Mutations in a nanobody directed at an aphid SUMO-like protein

The target, a Rad60/SUMO-like domain-containing protein from Aphis gossypii (possibly just one domain): MTEDKGEDATEYMNLKILGHDNSVTPFKIKKHALLIKCLKTYFKIIGLDRVSVIFSFDGHRIIKTDTPSSLEMKEGDVIEVFLRQIGG

The starting nanobody: QVQLQESGGGLVQAGGSLRLSCAVSGSISNILGIGWYRQAPGKQREFVASIRSAGGTFYRDSVKGRFTISRDNAKNTVYLQMNSLKPEDTAVYYCNADVSRGADSFDSEEYWGQGTQVTVSS

This is the structural model for those sequences.
Amino acid sequence: MTEDKGEDATEYMNLKILGHDNSVTPFKIKKHALLIKCLKTYFKIIGLDRVSVIFSFDGHRIIKTDTPSSLEMKEGDVIEVFLRQIGG
Amino acid sequence: QVQLQESGGGLVQAGGSLRLSCAVSGSISNILGIGWYRQAPGKQREFVASIRSAGGTFYRDSVKGRFTISRDNAKNTVYLQMNSLKPEDTAVYYCNADVSRGADSFDSEEYWGQGTQVTVSS
């Protein structure tokens, strides 16, 4: 039995992040919410130092205005993570 | 600095067509994508369509099949062809550009135009 707050289940999407290490991290997001905010949280959690990150969907770099809706994402879609070390 | 100038708005009857233009100037080499958003009175601004530097296009569901986004690289202009217009398409349409400031997905800057009014009468 699921305990709901009355929100429509279709308002949220389940997506996945495929990390640089091939790990899969599921997350939920509203279809009109900005992806970059959730992805920033993911980046903080993985705790890597001195790296820059590119998040990509279907070959497209995710930009600040992207939402699941604006990228036409579907349930279970995967965002890929690419890392590059910064500095020397 | 990137500057965006929209044009092509106007008054049109339902079922009609308009083509919006977004002329892009300034430091344009690092543009990741250009998009159209719209805002009707009393409503939140909403995504309409976008085109990425790699050529991918994306649309909100309600305009798919009716609107087409395209790019003329020689003129640094992005177009939104709007066909089969409906009264609910009435809004101010804004052009937006996301510009990379580095390799990091978090390191970019948004630029917006001033908007162009589209009014669709029944």

The site on the target comprises a hydrophobic pocket between a helix (Ile36, Leu39, Phe43) and a strand (Val53, Phe55), together with a largely polar stretch from His60 to Glu72. Numbering is sequential along each chain. All structures and binding changes described here are model predictions rather than experimental observations. Each round mutates the parent, meaning the best design so far.

Round 1 combines G102I and F106Y in CDR3. Gly102 hydrogen-bonds through its backbone to target Arg61, and Phe106 fills the pocket. The variant underperforms badly in silico and cannot be placed reliably. The pocket may disfavor a hydroxyl, or the loop may need glycine's flexibility.

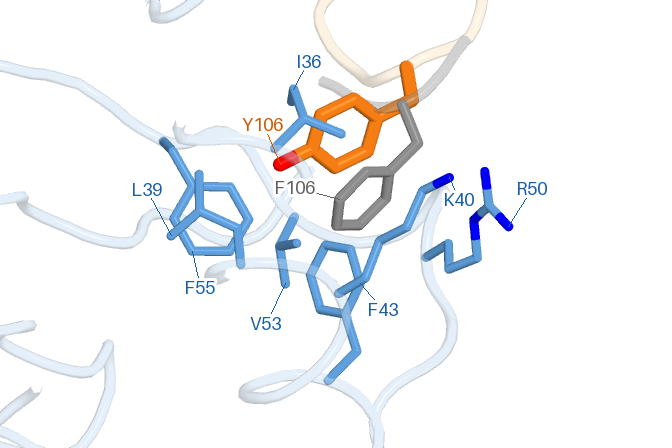
F106Y near target Ile36, Phe43 and Phe55, with the old side chain gray, the new one orange and target residues blue. In every panel, a dashed line is a polar contact in that particular model; the text counts only contacts that most of the models share.

Round 2 pairs A103L with E110R. Ala103 grazes the target around Ser52, while Glu110 rests against target Lys64 and Thr65. The pair is predicted to destabilize the complex severely, leaving no dependable pose. Arginine beside the target's lysine could be repulsive.

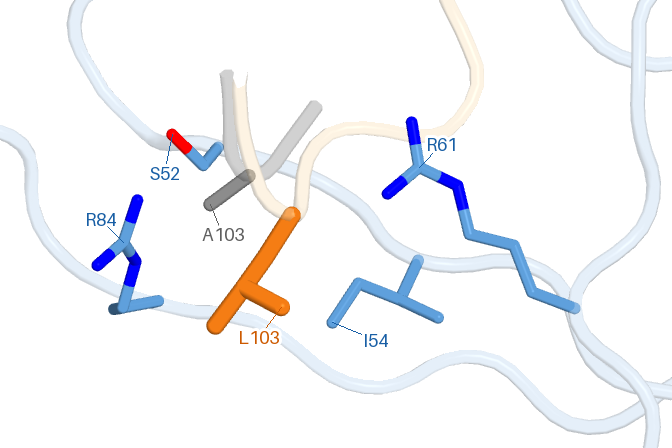
A103L beside target Ser52, Ile54, Arg61 and Arg84.

In round 3, S105N accompanies F106Y at the pocket. Ser105 hydrogen-bonds to the target backbone at Val53 and Phe55. This design falls far short of the parent in silico, and its binding mode is uncertain. Asparagine may fit poorly against the strand, although Tyr106 is also suspect.

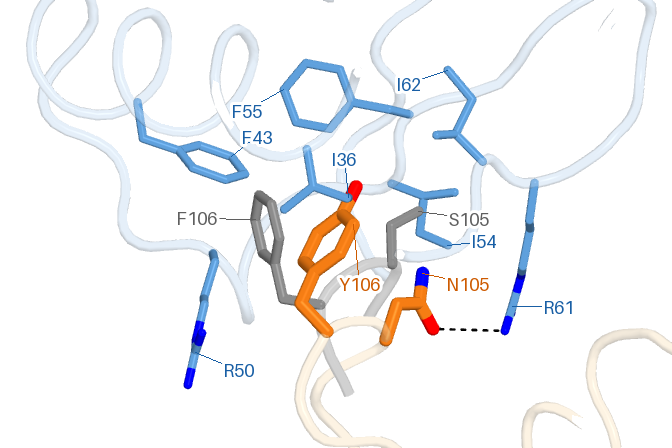
F106Y and S105N with target Ile36, Phe43, Ile54 and Phe55.

Round 4 moves to CDR2 with F58I and Y59Q. Phe58 lies against target His60, Leu71 and Glu72, and the Tyr59 backbone bonds to that glutamate. A large destabilization is predicted, with no trustworthy placement. Isoleucine may cover this surface less well than a flat ring.

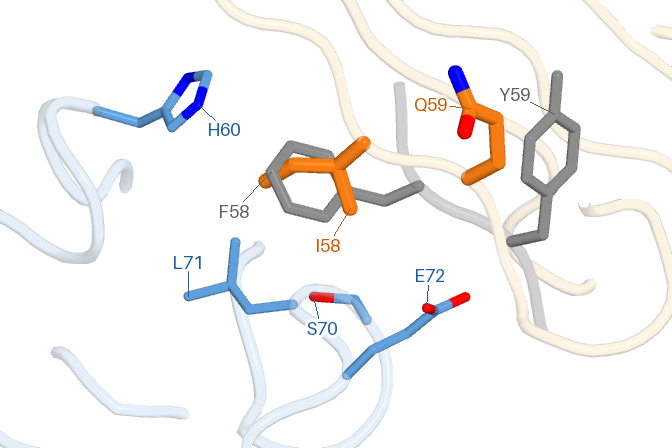
F58I and Y59Q near target His60, Leu71 and Glu72.

Round 5 introduces R52Y and D104M. Arg52 in CDR2 forms a salt bridge with target Asp66, bonds to the Arg61 backbone and contacts Ile63. Asp104 touches target Ser52 and hydrogen-bonds with Val53 and Arg61. The variant underperforms heavily in silico and has no well-defined pose, plausibly because both charged side chains are gone.

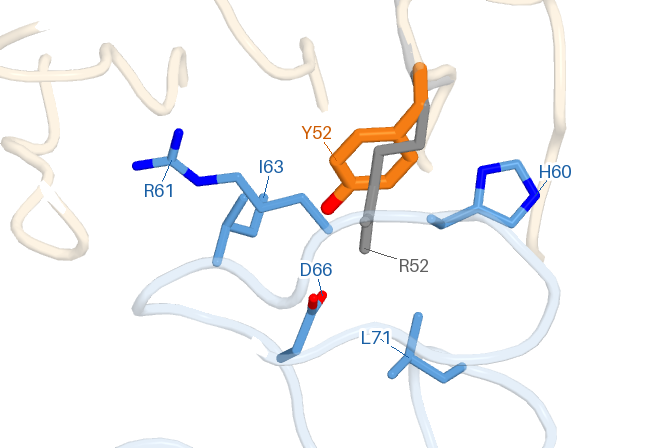
R52Y, overlaid on the parent's pose, near target Arg61, Ile63 and Asp66.

Round 6 joins R52Y and F106Y, altering both the partner of target Asp66 and the pocket residue. The predicted complex is strongly destabilized and its geometry unresolved. Either tyrosine could be responsible.

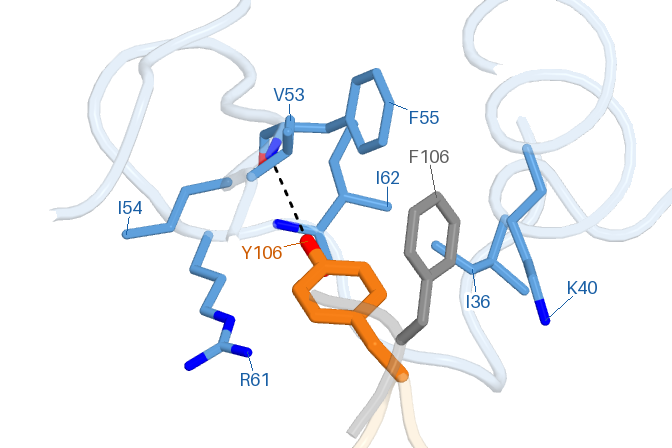
F106Y among target Ile36, Lys40, Val53 and Phe55.

Round 7 tests S100D and D104N in CDR3. Ser100 only brushes target Arg61, and Asp104 sits by target Ser52 and Val53. The variant outperforms the parent in silico and replaces it. Asp100 forms salt bridges with target Arg61 and Arg84, while Asn104 keeps the Ser52 and Val53 contacts. The Phe106 backbone gains a bond to target Lys64, though binder positions 102 and 104 lose theirs to Arg61. Charge complementarity probably outweighs those losses.

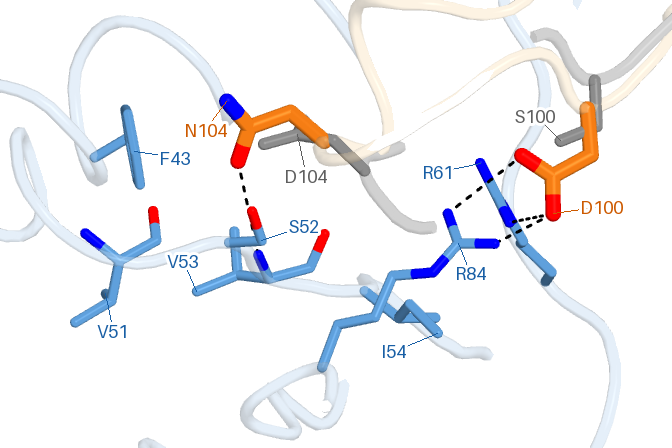
D104N and S100D with target Ser52, Val53, Arg61 and Arg84.

Round 8 makes L32N in CDR1 and the reversion N104D. Leu32 leans on target Arg61 and Ile63, and Asn104 contacts target Ser52 and Val53. Together the mutations are predicted to stabilize the complex, and both are carried forward. Each new residue makes only glancing contact, and binder Arg52 now reaches target His60. The contacts do not clearly explain the gain.

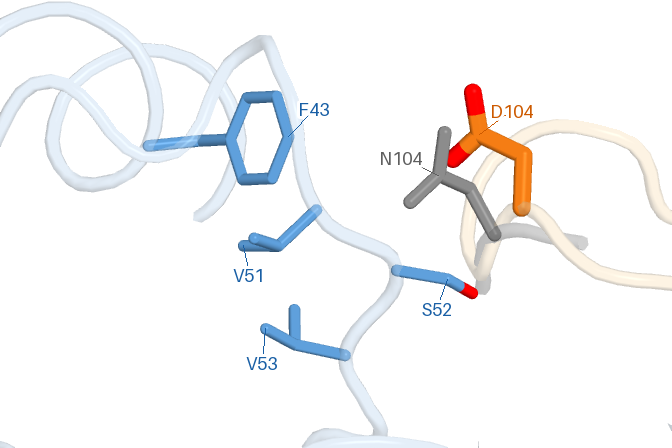
N104D near target Phe43, Ser52 and Val53.

Round 9 applies N32W and G56L, at positions that skim the target near Arg61 and His60, respectively. In silico the result underperforms by a wide margin, without a credible pose. There may be too little room for such bulk.

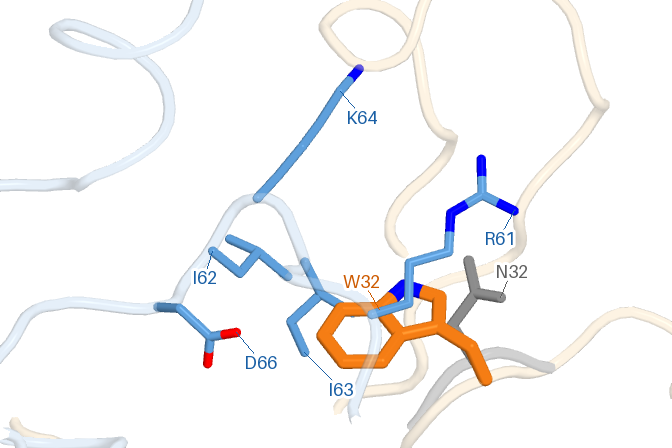
N32W, overlaid on the parent's pose, near target Arg61, Ile63 and Lys64.

Round 10 combines N32L, at that same light contact, with S108Y, where the serine's backbone bonds to target Lys64. The predicted destabilization is large. Leu32 regains its packing, but Tyr108 bonds to the target's Ile62 backbone, and both positions 106 and 108 lose their bonds to Lys64. Since earlier parents tolerate Leu32, the tyrosine is the likelier cause.

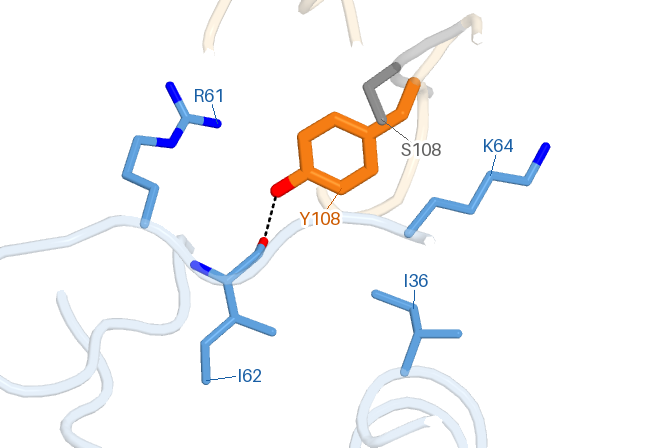
S108Y beside target Arg61, Ile62 and Lys64.

Round 11 changes the ring against target Leu71 and the ring in the pocket, through F58Y and F106L. The variant underperforms in silico. Tyr58 retains its packing and adds hydrogen bonds to target Asp58 and His60, but Leu106 misses target Leu39 and Phe43 and loses the Lys64 bond. An underfilled pocket is the probable cost.

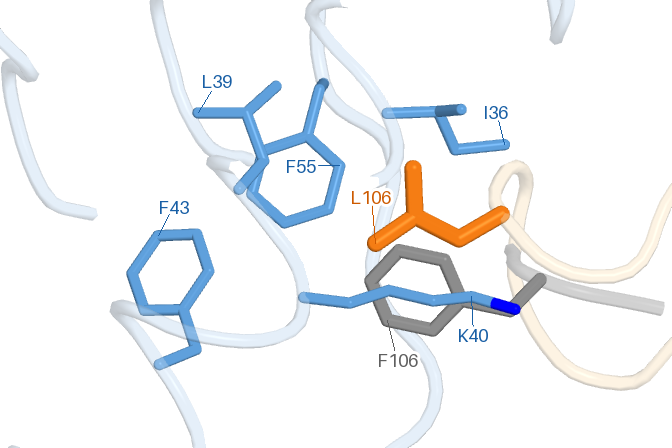
F106L among target Ile36, Leu39, Lys40, Phe43 and Phe55.

In round 12, R52F and F58M replace the CDR2 residues that share target His60. They are predicted to destabilize the complex greatly, and no reliable pose emerges. Losing the salt bridge to target Asp66 may contribute.

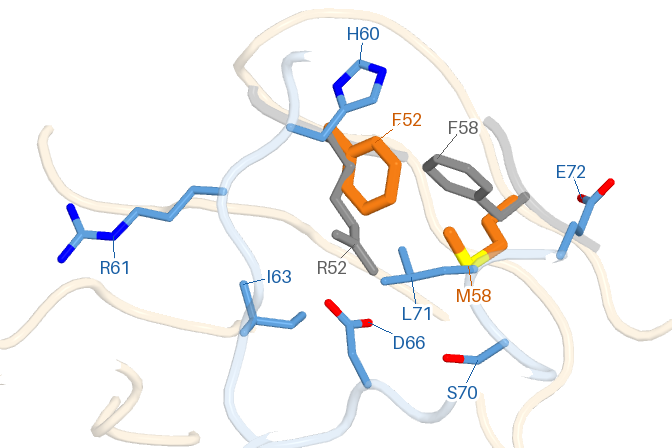
R52F and F58M, overlaid on the parent's pose, near target His60, Asp66 and Leu71.

Round 13 revisits F58Y, at the His60 contact, alongside D98G. Asp98 in CDR3 touches target Ile63 and bonds to the Lys64 backbone. The design underperforms sharply in silico, with its placement in doubt. Because Tyr58 is accommodated in round 11, suspicion falls on Gly98, which removes a side-chain bond and may loosen the loop.

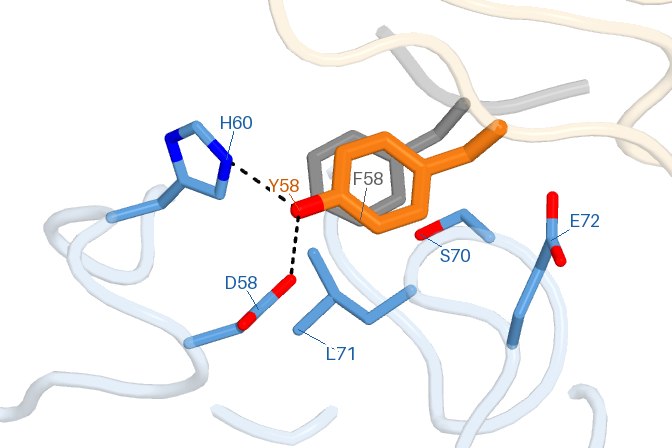
F58Y with target Asp58, His60, Leu71 and Glu72.

Round 14 introduces A103V and S108D, whose original residues bond through their backbones to target Ser52 and Lys64, respectively. The pair is predicted to stabilize the complex and yields a new parent. The Val103 backbone bonds to target Arg84 instead. Asp108 keeps the Lys64 bond, packs against that lysine and adds a salt bridge to target Arg61. Another acid on this basic patch is a likely benefit, though its effect is not isolated.

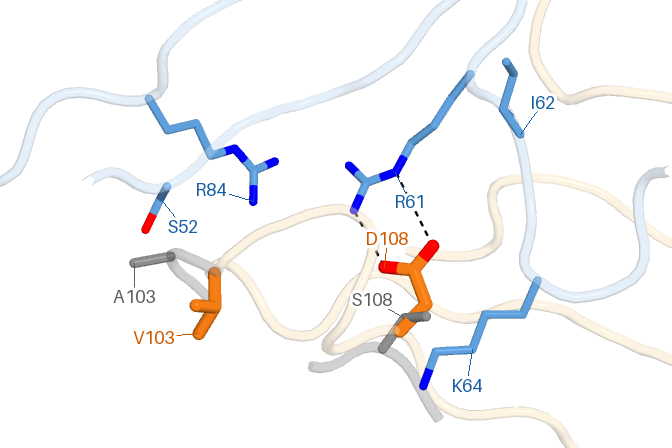
S108D and A103V with target Ser52, Arg61, Lys64 and Arg84.

Round 15 pairs R52G with F106I, at the Asp66 salt bridge and the pocket. The variant underperforms drastically in silico and cannot be positioned with confidence. Glycine offers no charge, and isoleucine may fill the pocket incompletely.

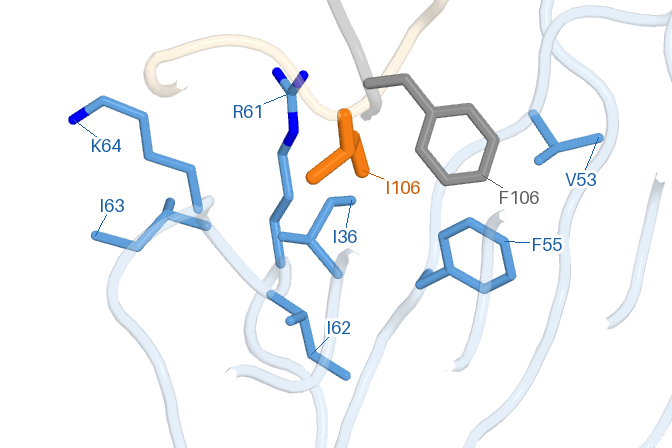
F106I near target Ile36, Val53 and Phe55.

Round 16 tests R52P and S105D, affecting the same salt bridge and the serine bonded to the target strand. A major destabilization is predicted, again without a dependable pose. Proline may distort CDR2 besides removing its charge, and aspartate cannot donate the hydrogen bond that serine's hydroxyl can.

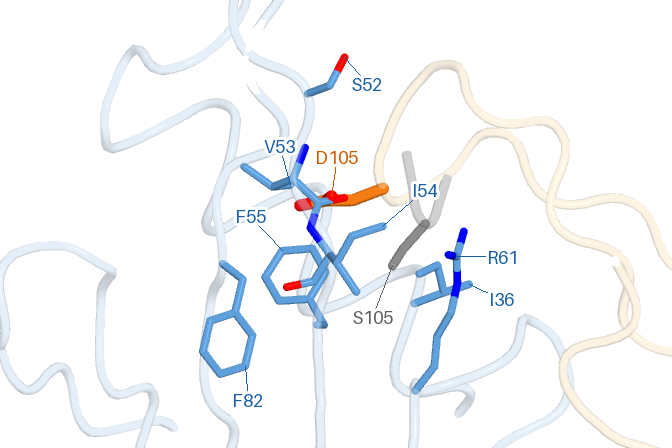
S105D, overlaid on the parent's pose, near target Val53, Ile54 and Phe55.

Round 17 makes D104L, beside target Ser52 and Val53, and F106E in the pocket. The variant greatly underperforms the parent in silico. Leu104 shifts to target Phe43. Glu106 forms a salt bridge with target Lys40 but loses Leu39, Phe43 and Phe55, and binder Ser105 lets go of the strand. The new ion pair apparently cannot replace the hydrophobic packing.

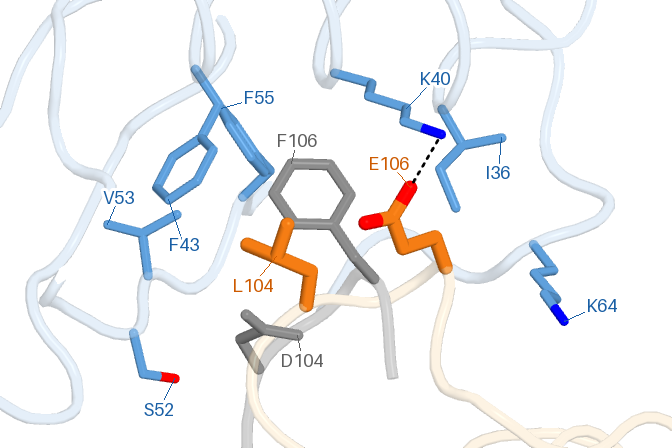
F106E and D104L with target Ile36, Lys40, Phe43 and Phe55.

The best design comes from round 14 and carries L32N, S100D, A103V and S108D. It far outperforms the starting nanobody in silico, and its interface is predicted with confidence.

Its sequence is: QVQLQESGGGLVQAGGSLRLSCAVSGSISNINGIGWYRQAPGKQREFVASIRSAGGTFYRDSVKGRFTISRDNAKNTVYLQMNSLKPEDTAVYYCNADVDRGVDSFDDEEYWGQGTQVTVSS

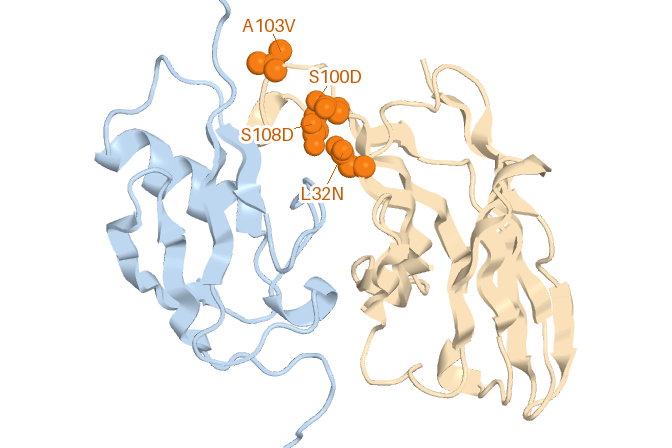
The final complex, with the target pale blue, the binder pale orange and side chains that differ from the start as orange spheres.

Because mutations come in pairs, preferences at single positions remain inferences. The predictions favor phenylalanine at binder position 106 for the hydrophobic pocket, with Ser105 bonded to the adjoining strand and a small polar residue at 104. They favor aspartates at 100 and 108 facing the target's basic patch of Arg61, Lys64 and Arg84, supported by binder Asp98 and Glu110. In CDR2, they favor Arg52 opposite target Asp66 and an aromatic ring at 58 against target His60, Leu71 and Glu72. The changes to avoid, on these predictions, are replacing Arg52 or Phe106, crowding positions 32, 56 and 108 with large side chains, and placing positive charge beside target Lys64.